Client: The target is a bacterial metal-binding protein.

Target sequence: MEIDAVKHAGPQTLAALETLLRAVRKHSALVERTPGSFYRKSKAHLHFHEDPAGTFADLKLGAATFTRIRATTPEEQARLLALIEQSLAS

Starting binder: MTIKEALDKFFERTYDAEYNRASKSALYELYNELRRARSEFEAAEGELSEEDEEDFEDLFESIRELLA

Predicted starting complex, target first:
């Protein structure tokens, strides 16, 4: 099996995330430069990707590096939204 | 391709380079592509907007941090 690079969330995965994405898109601090890829102050902040194990998000939680968070189930997505909102509090 | 579309793609490529732990060789190539793209847009447009110049500088800074 070849090692895959970052696999950005495709249209079907993004459609499954619609409720979460609508909430994220309400934050004016974030700019969605490509579908499912959000930037804060011109720095990558939140990106969704897909994996055979499920849907994941990379989120900057106050550090310079990304924290990988599972976002496959509605419960996981609700927790992720809370973390996103926490990350945007200065 | 517009400058906004090109910048969006460079932001995505820079994120991918960090996530995949791109080699220093690949990072230098990305940096040089970014320099060339900025030069080509300046030649075509005359001058870049302040917002676009800031985006280019942020991309250069991000790549330099990855090279450090």
């Amino acid at each position: 099996m070849e090692i895959d690079a970052v696999k950005h969330a495709g249209p079907q995965t993004l459609a499954a995330l619609e409720t979460l994405l609508r909430a994220v898109r309400k934050h004016s601090a974030l700019v969605e430069r490509t579908p499912g890829s959000f930037y804060r102050k011109s720095k990558a902040h939140l990106h969704f990707h897909e994996d055979p194990a499920g849907t994941f998000a990379d989120l900057k939680l106050g550090a310079a590096t990304f924290t990988r968070i599972r976002a496959t189930t509605p419960e996981e997505q609700a927790r992720l939204l809370a973390l996103i909102e926490q990350s945007l509090a200065s | 391709m517009t400058i906004k579309e090109a910048l969006d793609k460079f932001f995505e490529r820079t994120y991918d380079a960090e996530y995949n732990r791109a080699s220093k060789s690949a990072l230098y190539e990305l940096y040089n592509e970014l320099r060339r793209a900025r030069s080509e847009f300046e030649a075509a447009e005359g001058e870049l907007s302040e917002e676009d110049e800031e985006d280019f500088e942020d991309l250069f800074e991000s790549i330099r941090e990855l090279l450090a």

Consultant: Every structure and outcome here reflects a computed view of the interface, not a lab measurement.

Client: The first step edits the binder's helix 1: D to T at position 16 and N to Y at position 20. D16 hydrogen-bonds to target H8, while N20 rests on target A5 and bonds to the V6 backbone. If built, would this variant beat the starting design?

Consultant: Probably not; they'd be about even, so the start remains the baseline. T16 lies against target I3 and V6, and Y20 against V6. The new packing may offset the lost hydrogen bonds.

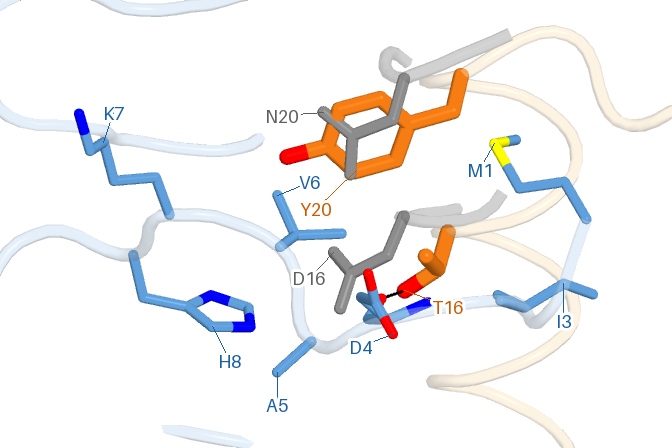
D to T at position 16 and N to Y at position 20, with old side chains gray, new ones orange, and target residues including I3, V6 and H8 blue. Each close-up shows one of several predicted models, with close polar atoms joined by dashes; the discussion ignores those that don't recur across predictions.

Client: Next come T to V at position 14, which has no stable target contact, and S to N at position 62, in helix 3, where serine hydrogen-bonds to target K43. True or false: variant and baseline bind about equally?

Consultant: False; the variant is predicted to bind better and becomes the baseline. N62 keeps the K43 bond and adds one to the backbone of target S42. Its longer amide may bridge the two, though V14 could also contribute.

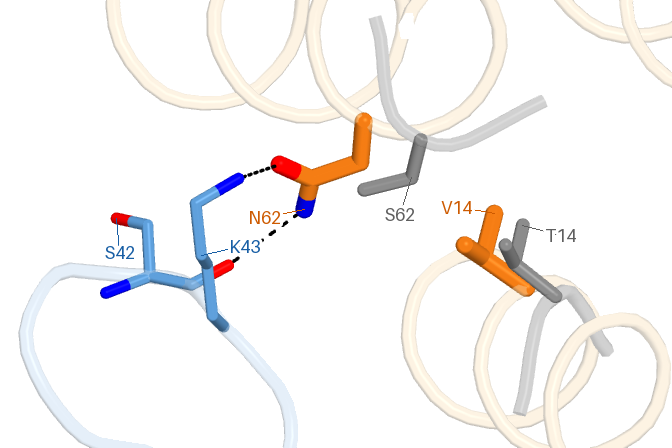
T to V at position 14 and S to N at position 62, with target S42 and K43.

Client: Take N to Y at position 20 alone. In this baseline, N20 has no lasting hold on the target. Where does the variant stand?

Consultant: About level in predicted binding, so N20 stays. Y20 lies along target D4, A5 and V6 and bonds to the V6 backbone, but these added contacts bring no evident gain.

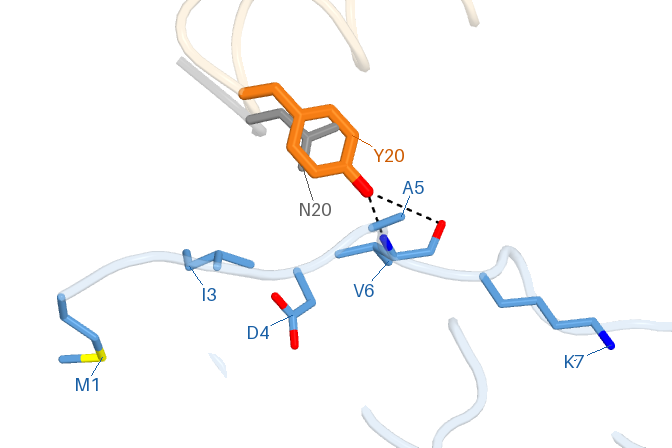
N to Y at position 20, with target D4, A5 and V6.

Client: How would you classify F to T at position 11? In helix 1, F11 nestles against target R33, Y39 and S42, with a backbone hydrogen bond to Y39.

Consultant: Strongly affinity-reducing, by prediction, so F11 stays. The variant cannot be placed reliably on the target. Threonine is probably too small to cover the surface the ring occupies.

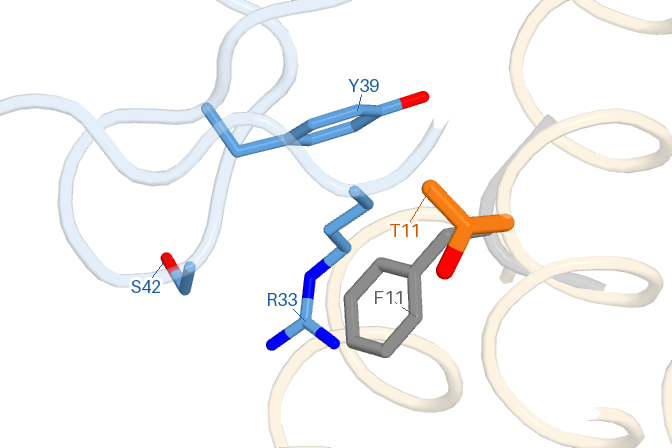
F to T at position 11, with target R33, Y39 and S42.

Client: In helix 3, consider D to F at position 58 and N to D at position 62. Binder D58 touches and hydrogen-bonds to target S42, and N62 bonds to target S42 and K43. Is this a downgrade?

Consultant: Yes, a large predicted downgrade, and neither edit is kept. No dependable binding arrangement emerges. Phenylalanine's side chain cannot hydrogen-bond as aspartate does, and aspartate lacks asparagine's donor group, so either edit could be responsible.

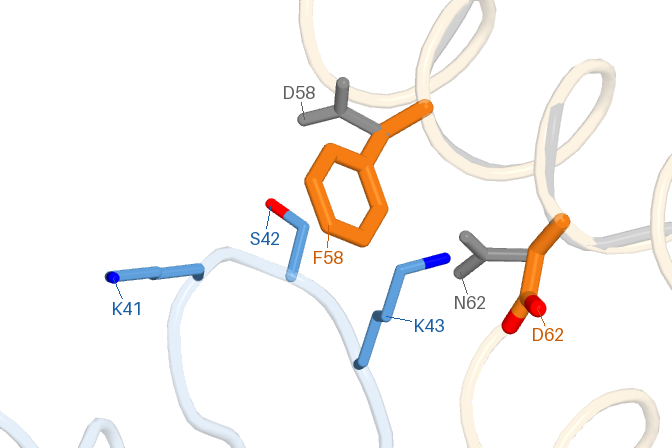
D to F at position 58 and N to D at position 62, laid onto the earlier design's pose beside target S42 and K43.

Client: Binder Y15, in helix 1, sits against target H8, A44, H47 and F66 and hydrogen-bonds to target D58. Does Y to V at position 15 weaken binding?

Consultant: Yes, it is predicted to, so Y15 stays. V15 retains only target A44 and F66. It seems too short to reach the histidines, and it has no hydroxyl for the aspartate.

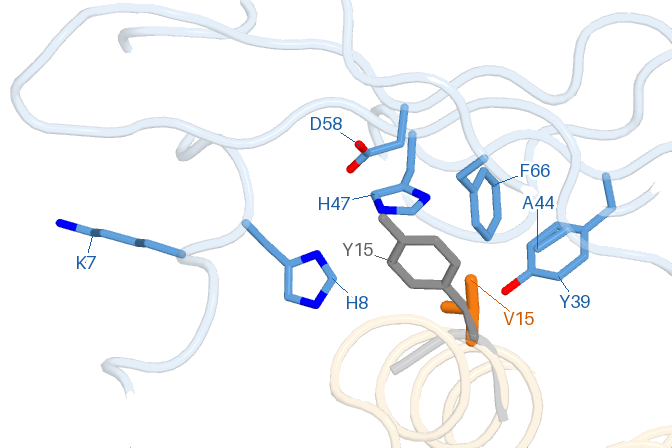
Y to V at position 15, with target H8, A44, H47, D58 and F66.

Client: Now Y to R at position 19, in helix 1, where tyrosine leans on target D58. If built, would this beat the baseline?

Consultant: Most likely, yes, by a wide predicted margin, and it becomes the baseline. R19 lies against target V6 and D58 and forms a salt bridge with that aspartate, which binder Y15 now also presses against. Pairing opposite charges probably explains the gain, despite the positive target R68 nearby.

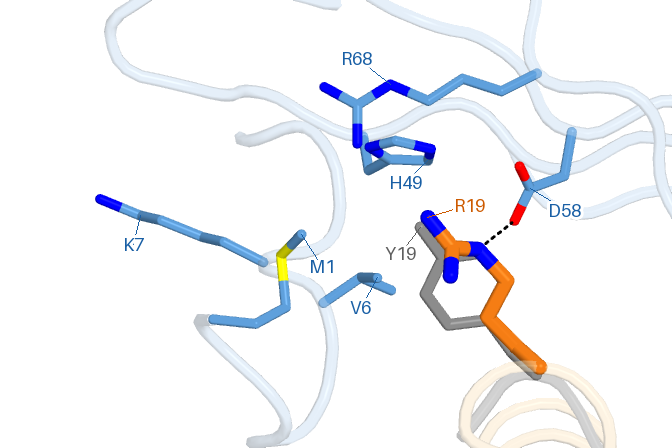
Y to R at position 19, with target V6, D58 and R68.

Client: This step pairs K to V at position 4, in helix 1, with D to E at position 55, in helix 3. K4 has no regular target partner, while D55 forms a salt bridge with target R33. True or false: binding stays about equal?

Consultant: False; predicted binding is far worse, and the baseline holds. No trustworthy pose emerges, so contacts cannot explain the drop, and this step alone cannot separate the edits.

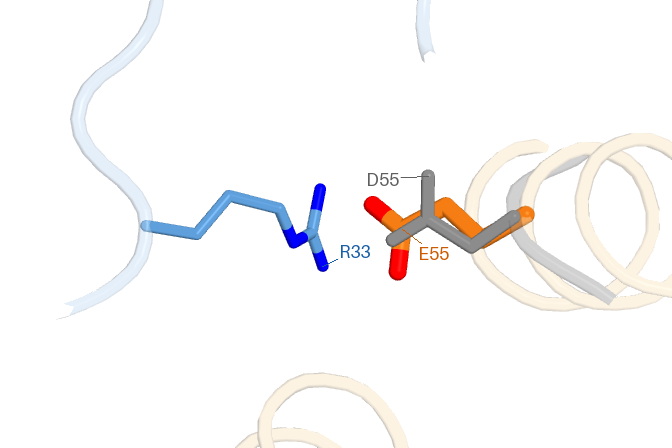
D to E at position 55, laid onto the earlier design's pose beside target R33.

Client: Binder E12, in helix 1, rests against target H8. Where does E to P at position 12 stand relative to the baseline?

Consultant: Far behind in the prediction, so E12 stays. The variant finds no convincing placement. Proline lacks the backbone amide hydrogen a helix relies on, and may distort the stretch carrying binder F11 and Y15.

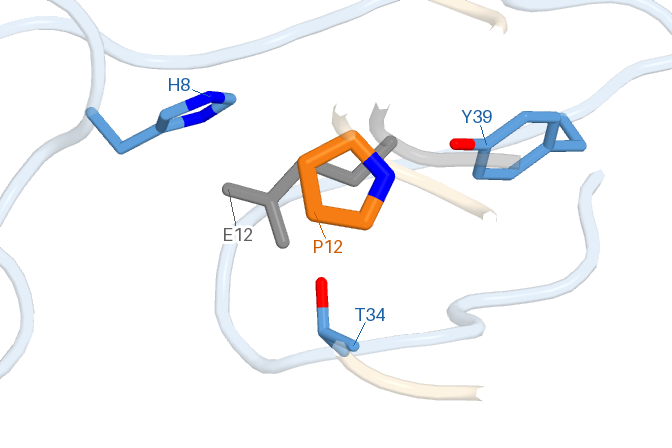
E to P at position 12, with target H8, T34 and Y39.

Client: Classify Y to F at position 15. The tyrosine touches target H8, A44, H47, D58 and F66, and hydrogen-bonds to that aspartate.

Consultant: Affinity-reducing, as modelled, and not kept. F15 preserves most of the packing and adds target H49, but loses both contact and bond with target D58. Since only the hydroxyl is removed, that group appears to matter.

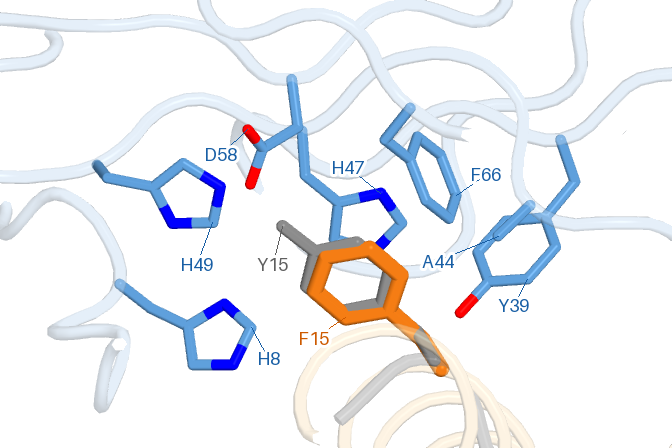
Y to F at position 15, with target H8, H47, H49, D58 and F66.

Client: Next are D to V at position 16 and N to M at position 62. D16 hydrogen-bonds to target H8, and N62 to target S42 and K43. Should this count as a downgrade?

Consultant: Yes, a steep predicted one, so the baseline stands. How the variant would sit is unclear. Both edits put nonpolar side chains where polar ones make bonds, a plausible cost that cannot be assigned to either alone.

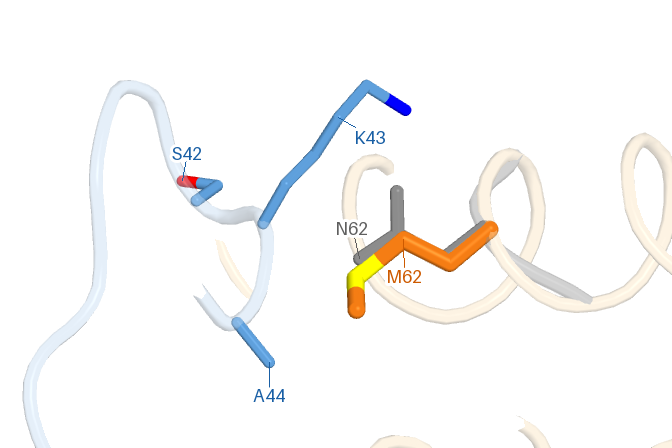
N to M at position 62, laid onto the earlier design's pose beside target S42, K43 and A44.

Client: Does Y to H at position 15 weaken binding? Y15 still spans target H8, A44, H47 and F66 and bonds to target D58.

Consultant: Yes, greatly, according to the prediction, so Y15 remains. H15 keeps target A44, H47 and F66 but misses H8 and D58, and binder E18 slips off target F66. The smaller, more polar ring probably cannot match tyrosine's reach or packing.

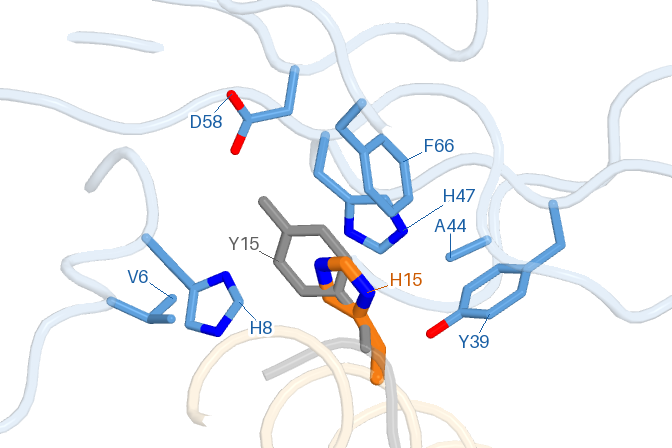
Y to H at position 15, with target H8, A44, H47, D58 and F66.

Client: Consider D to Y at position 55, where aspartate makes its salt bridge to target R33. If built, would this outdo the baseline?

Consultant: Probably not; it is expected to fall far short and is dropped. Y55 lies against R33 without pairing charges. Binder D58 gains a salt bridge to R33, but binder D8 loses its own, and F11 loses its backbone bond to target Y39. A bulky neutral ring seems to unsettle the whole patch.

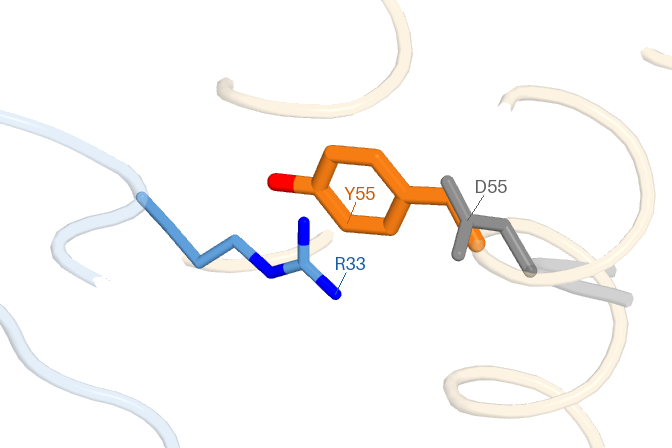
D to Y at position 55, with target R33.

Client: Now D to E at position 55 alone, starting from the same salt bridge to target R33. True or false: variant and baseline bind about equally?

Consultant: False; the variant is predicted to bind better and becomes the baseline. E55 keeps the bridge, while binder E12 gains packing with target T34 and hydrogen bonds to S37 and Y39. The longer acid may let the binder settle more snugly. The earlier paired result therefore points to K to V at position 4, alone or in combination.

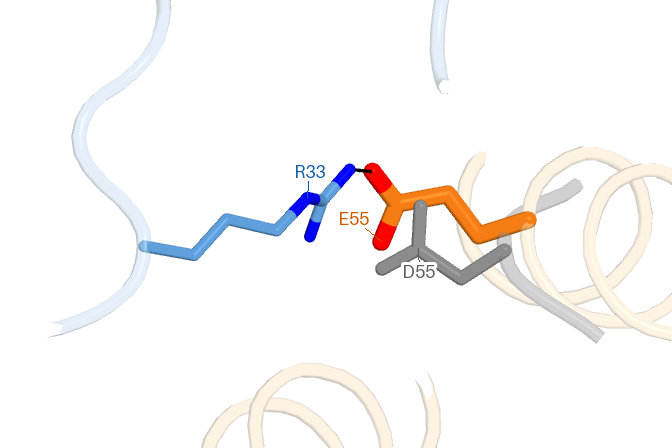
D to E at position 55, with target R33.

Client: Take E to P at position 12 with N to D at position 20. E12 now hydrogen-bonds to target T34, S37, Y39 and H47, while N20 only grazes target A5 and V6. Where does this variant stand?

Consultant: Far behind the baseline in computed binding, so neither edit stays. P12 merely brushes target H8 and Y39, D20 finds no consistent partner, and binder R19 loses its bridge to target D58. Proline is the likelier cause, given its earlier result alone.

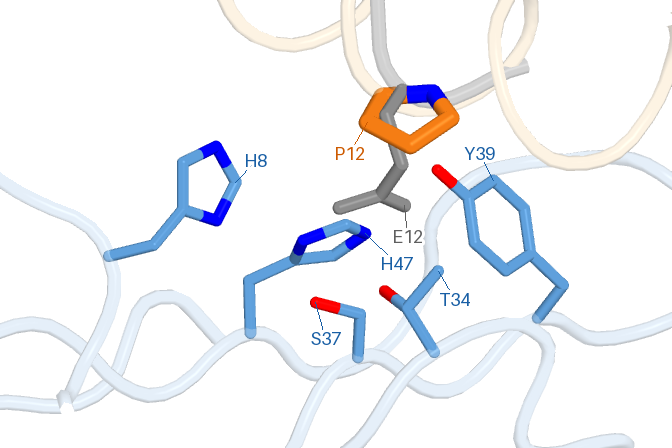
E to P at position 12, with target T34, S37, Y39 and H47.

Client: Classify D to N at position 8 together with Y to F at position 15. D8, in helix 1, lies against target R33 in a salt bridge, and Y15 now bonds to target H49 and D58 alongside its ring packing.

Consultant: Affinity-reducing in the prediction, and the baseline is unchanged. N8 trades the salt bridge for hydrogen bonds to R33, and F15 still packs but loses tyrosine's bonds. The missing hydroxyl could suffice, leaving the effect of N8 uncertain.

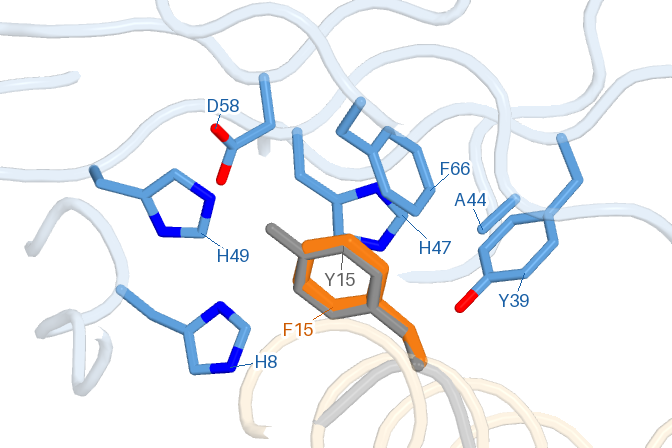
Y to F at position 15, with target H47, H49, D58 and F66.

Client: Consider F to Y at position 11 and R to S at position 19. F11 sits against target R33, Y39 and S42, while R19 touches target V6 and pairs with target D58. Is this a downgrade?

Consultant: Yes, a large one as modelled, and it is not kept. Y11 preserves phenylalanine's contacts, S19 only hydrogen-bonds to target D58, and binder E12 loses some contact with target T34 and Y39. The lost salt bridge is a plausible cause, though neither edit is isolated.

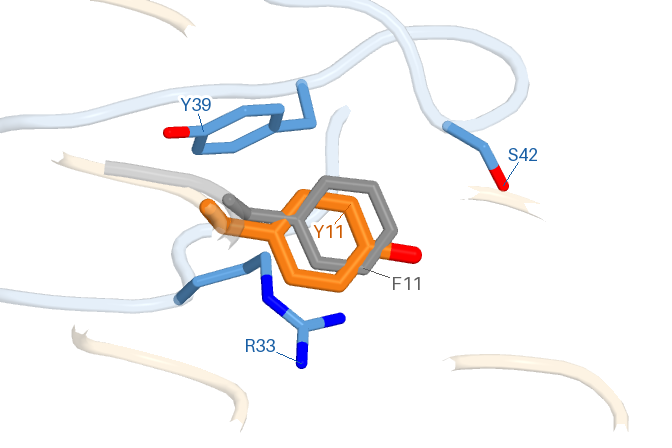
F to Y at position 11, with target R33, Y39 and S42.

Client: Do F to N at position 11 and N to V at position 62 weaken binding? F11 covers target R33, Y39 and S42, and N62 bonds to target S42 and K43.

Consultant: Yes, predicted binding falls sharply, so both are discarded. No reliable bound pose appears. Losing the ring would fit the threonine result, but valine also removes a hydrogen-bonding amide, and either may contribute.

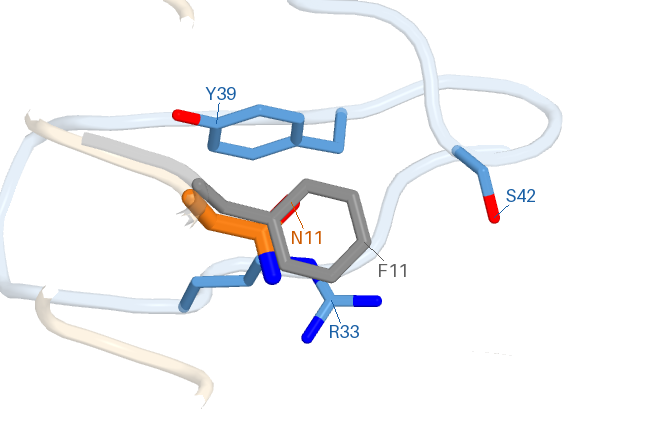
F to N at position 11, laid onto the earlier design's pose beside target R33, Y39 and S42.

Client: Which design comes out best overall?

Consultant: The one carrying T to V at position 14, Y to R at position 19, D to E at position 55 and S to N at position 62. It is predicted to bind far better than the start, with a confidently modelled interface.

Final binder: MTIKEALDKFFERVYDAERNRASKSALYELYNELRRARSEFEAAEGELSEEDEEEFEDLFENIRELLA

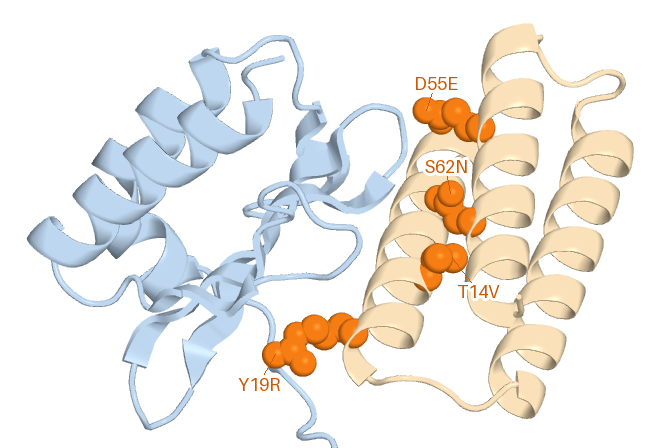
The whole final complex, with the target pale blue, the binder pale orange, and side chains that differ from the start as orange spheres.

Client: What does this target want from a binder?

Consultant: On helix 1, the predictions favor phenylalanine at position 11 against target R33, Y39 and S42, and tyrosine at position 15, whose ring packs among target H8, A44, H47 and F66 while its hydroxyl reaches H49 and D58. Arginine at position 19, paired with target D58, gives the largest predicted gain. Glutamate at position 12 supplies hydrogen bonds to the target's strands.

They also favor acids around target R33, with glutamate preferred at binder position 55 and aspartate retained at position 8. Polar side chains at binder positions 58 and 62 appear to suit target S42 and K43, though that evidence comes from paired edits.

The predictions argue against proline at position 12, a small side chain at 11, losing tyrosine's reach or hydroxyl at 15, and a bulky neutral ring at 55. Extra packing at position 20 brings no apparent benefit, and position 4 deserves caution even without a stable target contact.